The starting design is an 83-residue minibinder that lays two helices against an ArsR-family transcriptional regulator from Thermodesulfobium. All structures and outcomes here come from computation, with no assay behind them.

Target sequence: MLQLFDAHAELCKSLSSSKRLMIIAMLAEGEANVTEIAKTIGARPSTVSQHLAILRSHNLVEARKEGKTIYYSLSDKRLGEACNLIRQILYETMKKKGNFAKEMSLESNFLCFKIKK

Starting binder: SQADREVAELRRQFFELRGETIGQYNELIGELKASGASKERVERAETQLRMQLAIIRKHFERLIREVAARHGVPVSRYAHALQ

Co-folded model of the target and the binder:
């Protein structure tokens, strides 16, 4: 029990970056290479590689080589689902407190899974 | 084929959602610029748009792969469905 809580705390530390959470959200829908991730989240490829190394050291992402390109994916898609649920909670909390902005409203329309499965 | 019909409907849904998302963010970005919002706030909205479009595309690509798998059709048949 305590050992699992310690492991959980270490996992949460690995998620304590907006950029890493963005990478997880992107990978939750499918694999991507460093160039694709960097363009999407607006970061340098070297920065993305550093974030991926952190995620990989915690076994949260896997890498596969296809030719000269390395593709990353989530080790478990449920990580993406869990992170999305946390974002839904944050959205609802901020909405109740009146700390609501249009940017957050548009983000919630997607993150609340308005896309049909 | 049934797979082709399912992919055609997914393609229609993808472009509808993509267009709605682009429109909503273009409206927001225009309002931010008109109100004198900081470059950082505008750039954040632009990053959110790129992020949402990437997630939407990957989501529908996955759904198409699942359709192909269910019907025993090679995924390459639909390589350009979302273009």
């Amino acid at each position: 029990m305590l050992q699992l809580f310690d492991a959980h705390a270490e996992l949460c530390k690995s998620l304590s970056s907006s950029k890493r959470l963005m990478i997880i959200a992107m990978l939750a829908e499918g694999e991507a290479n460093v160039t694709e991730i960097a363009k999407t989240i607006g970061a340098r490829p070297s920065t993305v590689s550093q974030h991926l190394a952190i995620l990989r050291s915690h076994n949260l992402v896997e890498a596969r080589k296809e030719g000269k390109t390395i593709y990353y994916s989530l080790s478990d898609k449920r990580l993406g689902e869990a992170c999305n649920l946390i974002r839904q909670i944050l959205y609802e909390t901020m909405k109740k407190k009146g700390n609501f902005a249009k940017e957050m409203s548009l983000e919630s329309n997607f993150l609340c899974f308005k896309i049909k499965k | 084929s049934q797979a082709d019909r399912e992919v055609a409907e997914l393609r229609r849904q993808f472009f509808e959602l993509r267009g709605e998302t682009i429109g909503q963010y273009n409206e927001l970005i225009g309002e931010l610029k008109a109100s004198g919002a900081s470059k950082e706030r505008v750039e954040r909205a632009e990053t959110q748009l790129r992020m949402q479009l990437a997630i939407i595309r990957k989501h529908f690509e996955r759904l198409i792969r699942e359709v192909a798998a269910r019907h025993g059709v090679p995924v390459s048949r639909y390589a350009h469905a979302l273009q």

The binder's first helix rests on target K102, E103 and L106. Its second crosses target M22, A25, M26, T40, I41 and F110 and extends to E29 and I115.

The first mutant carries L32→F in the first helix, where the leucine only grazes target E103. Benchmarked against the starting design, it ranks about equally for predicted binding. The phenylalanine lies against E103, but a ring probably gains little from a charged surface residue. The starting design remains the reference, the best design so far and the parent of the next mutant.

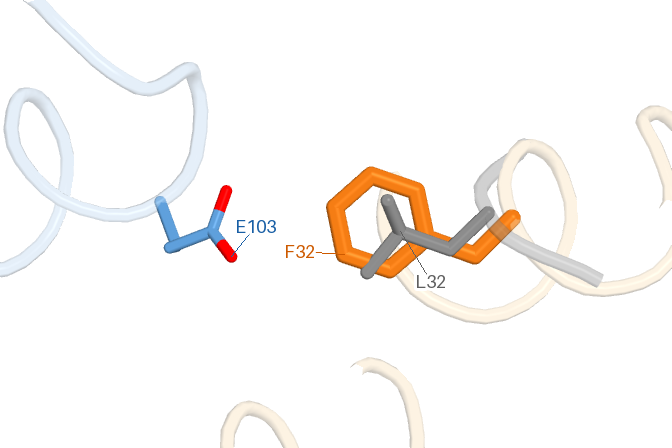
L32→F beside target E103, with the old side chain gray, the new one orange and target residues blue. The close-ups each come from a single predicted structure, whose polar contacts are dashed; some don't hold up in repeat predictions, and the text doesn't count them.

A54→V and H59→K come together in the second helix. The alanine touches target T40, while the histidine hydrogen-bonds to target E29 and contacts I115. Predicted binding rises, and both mutations are kept. The valine reaches target M26 as well as T40, and the lysine forms a salt bridge with E29 while lying against F113 and I115. Fuller packing and charge pairing are both plausible causes, and this mutant cannot separate them.

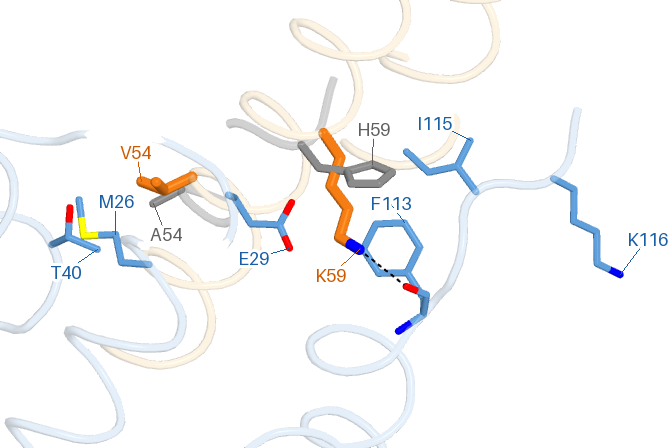
A54→V and H59→K with target M26, E29, T40, F113 and I115.

M51→L changes a second-helix methionine that sits on target M22 and T40. The result is a predicted gain in affinity, and this mutant becomes the reference. The leucine keeps those neighbors and adds target M26. Its branched, less flexible side chain may fit this largely nonpolar patch at a lower cost in lost motion.

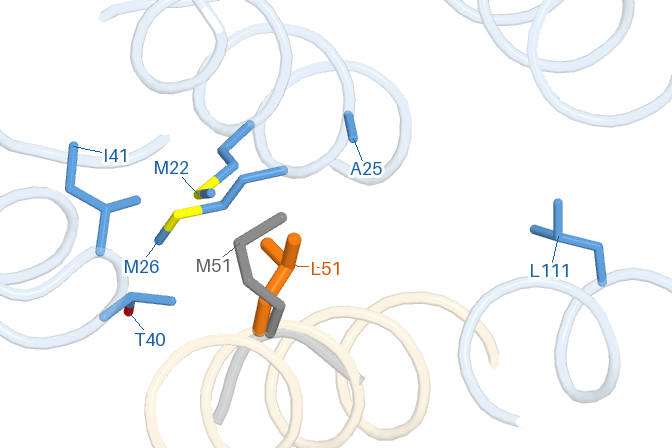
M51→L among target M22, A25, M26, T40 and I41.

R50→E and K58→Y replace two basic residues of the second helix. The arginine hydrogen-bonds to the backbone of target K39 and T40, and the lysine touches target E29 and bonds to the backbone of E31. Predicted affinity falls sharply, and the pair is discarded. The mutant cannot be placed reliably on the target, so its contacts are unknown. Glutamate cannot donate hydrogen bonds to backbone carbonyls, and tyrosine removes a positive charge from an acidic neighborhood, so either could be responsible.

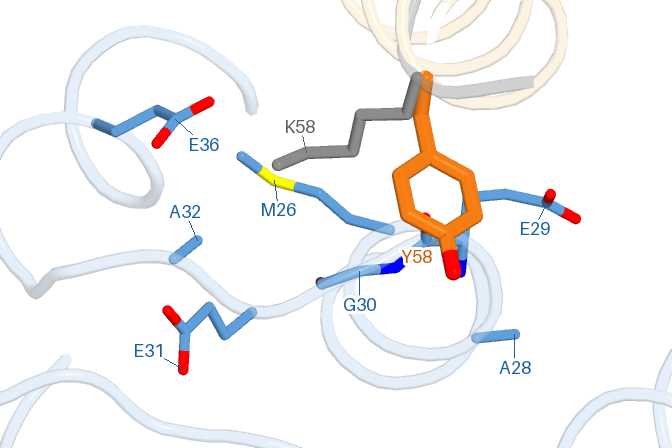
K58→Y overlaid on the reference's pose, near target M26, E29, G30, E31 and E36.

L51→K alters the leucine lying on target M22, M26 and T40. It is expected to lower affinity greatly, and the leucine stays. Again the model finds no trustworthy placement. The likely problem is burying a charge among methionines, with no acidic partner to make up for lost water.

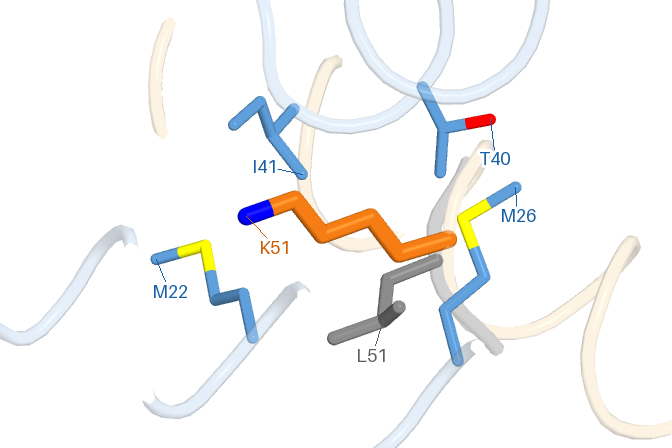
L51→K overlaid on the reference's pose, near target M22, M26, T40 and I41.

K59→R exchanges the lysine that forms a salt bridge with target E29. With it in place, the binder appears to match the reference in predicted binding, and the mutation is not adopted. The arginine keeps the bridge and touches target I115, so in this setting the two bases seem to do much the same job.

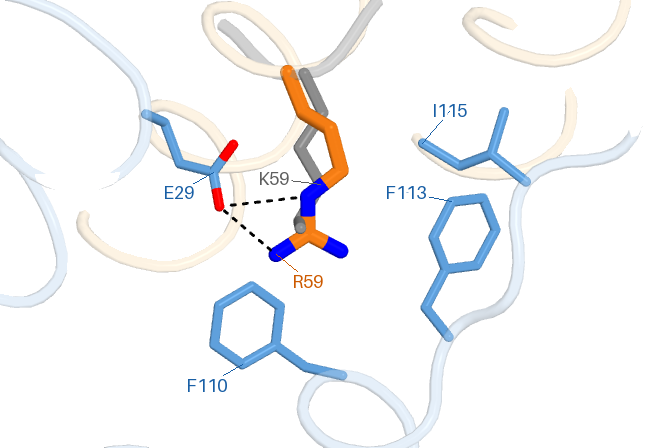
K59→R with target E29, F110, F113 and I115.

E20→R reverses the charge of a first-helix residue with no lasting target contact. The mutant ranks about level with the reference for predicted binding and is set aside. The arginine finds no partner either, which probably explains the indifference. A hydrogen bond appears between binder Q24 and target N109, without evident benefit.

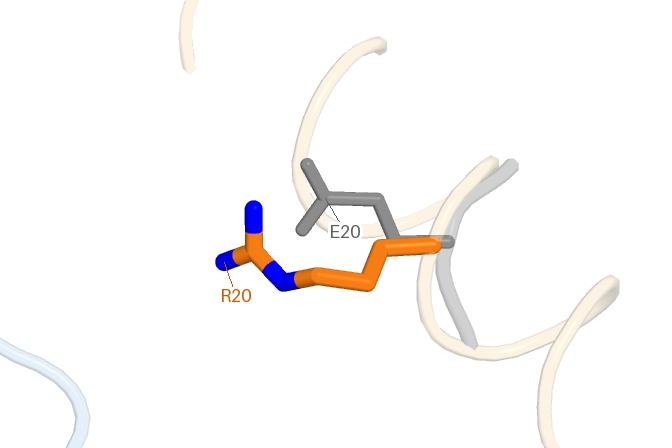
E20→R, with no target residue near enough to draw.

I55→M acts in the middle of the second helix, where the isoleucine contacts target A25, E29 and F110. Modelled binding rises, making this the new reference. The methionine retains those contacts and reaches target M26, suggesting that a longer, flexible chain follows this surface better. Elsewhere, binder L10 meets target I115 and binder Q24 and Q52 gain hydrogen bonds, while binder K59 slips off target E29.

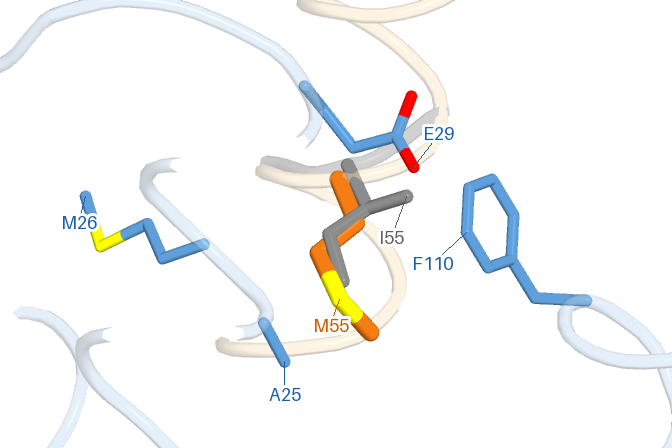
I55→M among target A25, M26, E29 and F110.

K59→R returns on this background, where the lysine touches only target F110. This time it yields a predicted affinity gain and is carried forward. The arginine keeps F110 and restores the salt bridge with target E29. Its longer reach probably matters now that the lysine no longer makes that bridge, so a neutral mutation can be worth revisiting once a neighbor changes.

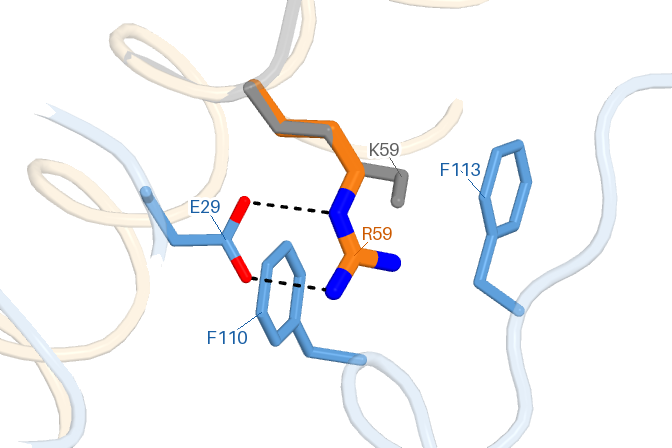
K59→R with target E29, F110 and F113.

M55→F and R59→H are made together. The methionine contacts target A25, M26, E29 and F110, and the arginine contacts F110 and pairs with E29. Predicted affinity falls steeply, and neither is kept. The phenylalanine misses M26, the histidine has no stable partner, and binder L10 and Q13 lose target I115 and K116. Both added bulk and the missing salt bridge could contribute.

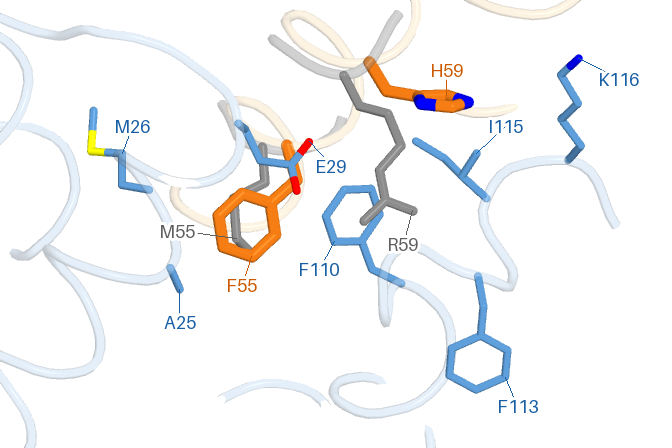
M55→F and R59→H with target A25, M26, E29, F110, I115 and K116.

R50→Y removes the arginine that bonds to the backbone of target K39 and T40. It is expected to weaken binding greatly, so the reference stands. The tyrosine rests on the same residues without those hydrogen bonds, and binder T47, L51 and V54 lose target I41, M22 and M26, respectively. New backbone bonds from binder R59 and R65 do not compensate. The arginine probably anchors this part of the helix by capping the carbonyls at the end of a target helix.

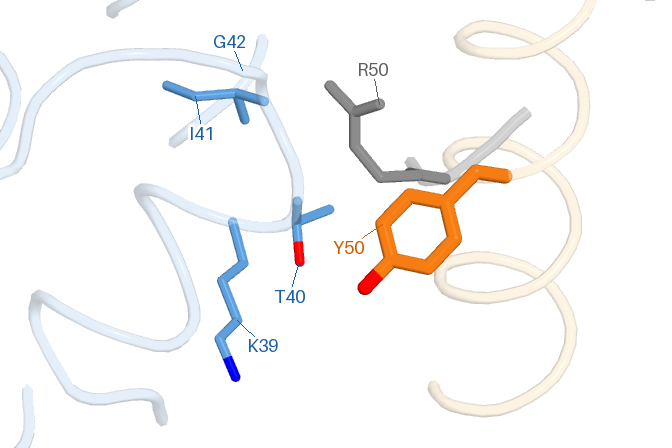
R50→Y beside target K39, T40, I41 and G42.

R59→H and R62→M replace two second-helix arginines, each salt-bridged to target E29. With both in place, the binder is predicted to underperform the reference, which is retained. The histidine hydrogen-bonds to E29 and touches target F110 and K114, while the methionine makes no lasting contact. Binder L10 and Q13 again lose their partners. Losing positive charge around E29 is a likely cause, though each mutation's share is unknown.

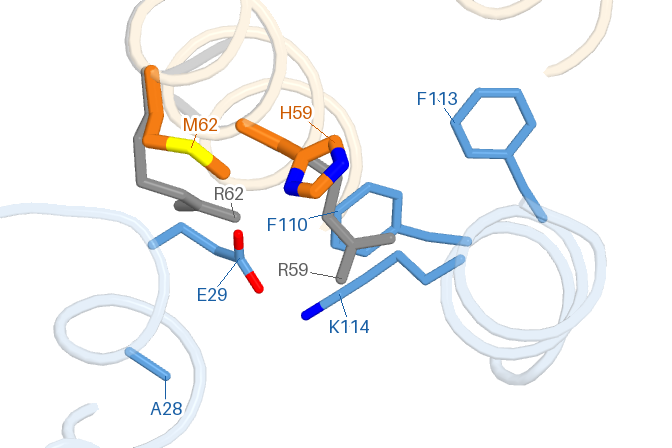
R59→H and R62→M near target A28, E29, F110, F113 and K114.

T47→N changes a second-helix threonine that rests on target I41. Against the reference, the mutant ranks lower for predicted binding and is dropped. The asparagine leaves I41 and only brushes target T40. Threonine's methyl group probably suits the isoleucine better than a polar amide does.

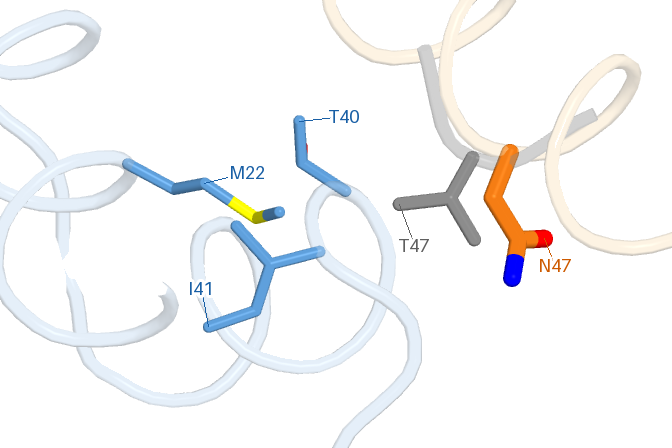
T47→N near target M22, T40 and I41.

L51→Y replaces the leucine, which now contacts target M22 and T40. Predicted binding drops, and the leucine is retained. The tyrosine adds target I41 and a hydrogen bond to the M22 backbone, but binder T47 loses I41, V54 loses target M26, and R50 loses its bond to T40. The ring seems to win its contacts by displacing its neighbors.

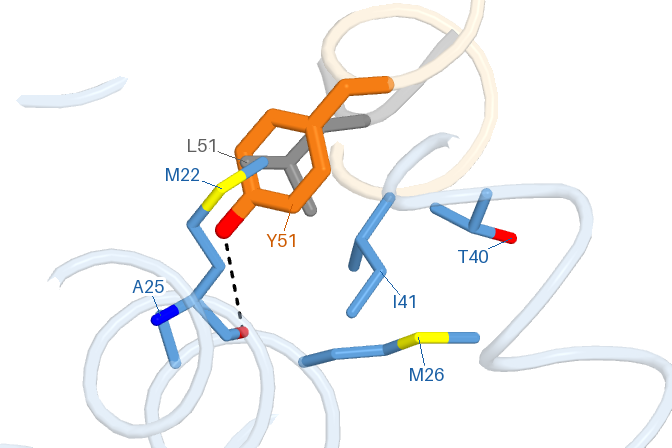
L51→Y among target M22, A25, M26, T40 and I41.

M55→F is now made alone, at the methionine lying on target A25, M26, E29 and F110. The outcome is a large predicted loss of affinity, and the methionine stays. The ring keeps all those neighbors and adds target L111, yet binder L10, Q13 and Q24 lose contacts with target I115, K116 and N109. A rigid ring may shift how the first helix sits. This mutation alone could account for the steep fall seen when it was paired with R59→H.

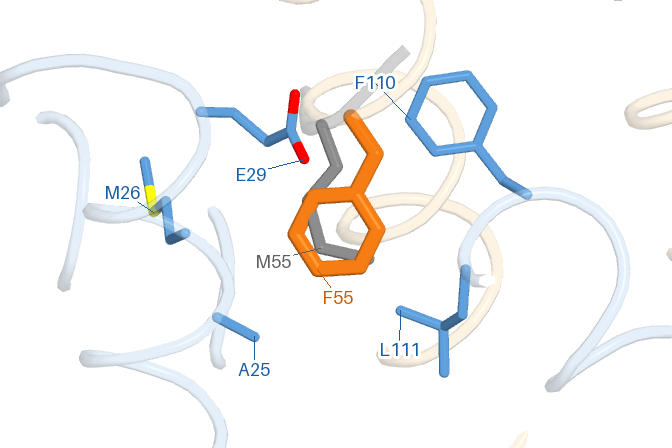
M55→F among target A25, M26, E29, F110 and L111.

R41→E reverses a second-helix charge that pairs with target E103. Predicted affinity holds about steady, and the reference is unchanged. The glutamate makes no stable contact, while binder R59 gains a bond to the backbone of target F110. The lost salt bridge lies at the edge of the interface, where water probably screens it.

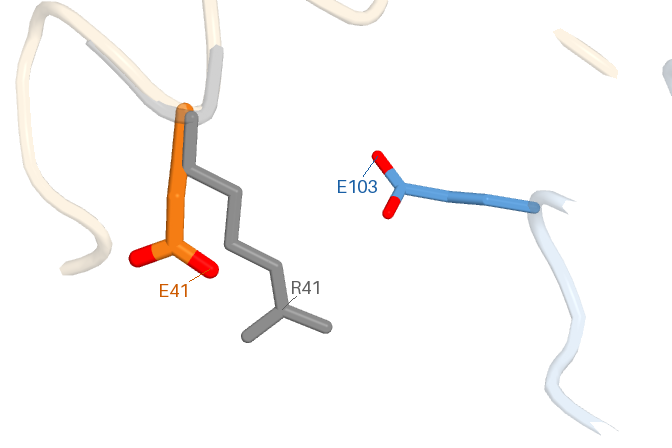
R41→E beside target E103.

The best design overall carries M51→L, A54→V, I55→M and H59→R, the last reached by way of lysine. It ranks far above the start for predicted binding, and its interface is modelled with confidence.

Final binder: SQADREVAELRRQFFELRGETIGQYNELIGELKASGASKERVERAETQLRLQLVMIRKRFERLIREVAARHGVPVSRYAHALQ

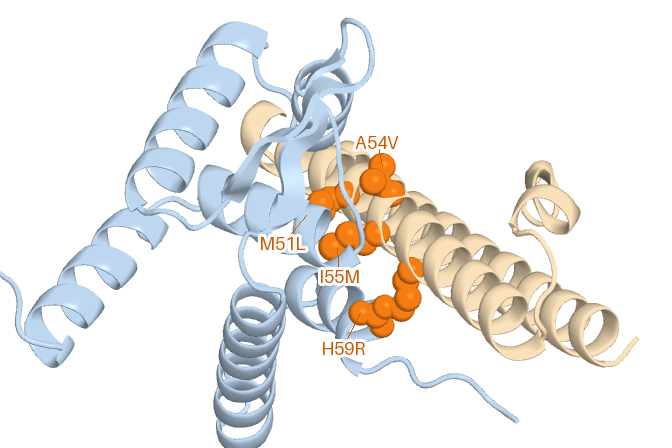
The final complex, with the target pale blue, the binder pale orange and the side chains that differ from the start as orange spheres.

The predictions favor a second helix with moderately sized nonpolar side chains over target M22, A25, M26, T40 and F110: leucine at binder 51, methionine at 55 and valine at 54, though the valine was never tested alone. Threonine at binder 47 suits target I41. Around this core they favor arginine at binder 50 for the target K39 and T40 backbone, and arginine at 59 for target E29. Binder K58 and R62 also face acidic residues and look worth keeping, although each was changed only alongside another mutation. The first helix adds contacts with target L106, I115 and K116, while binder positions 20, 32 and 41 tolerate the changes tried. The predictions argue against aromatic rings at binder 50, 51 and 55, a charge at 51, an amide at 47 and stripping positive charge from around target E29, even when the replacement makes new contacts of its own.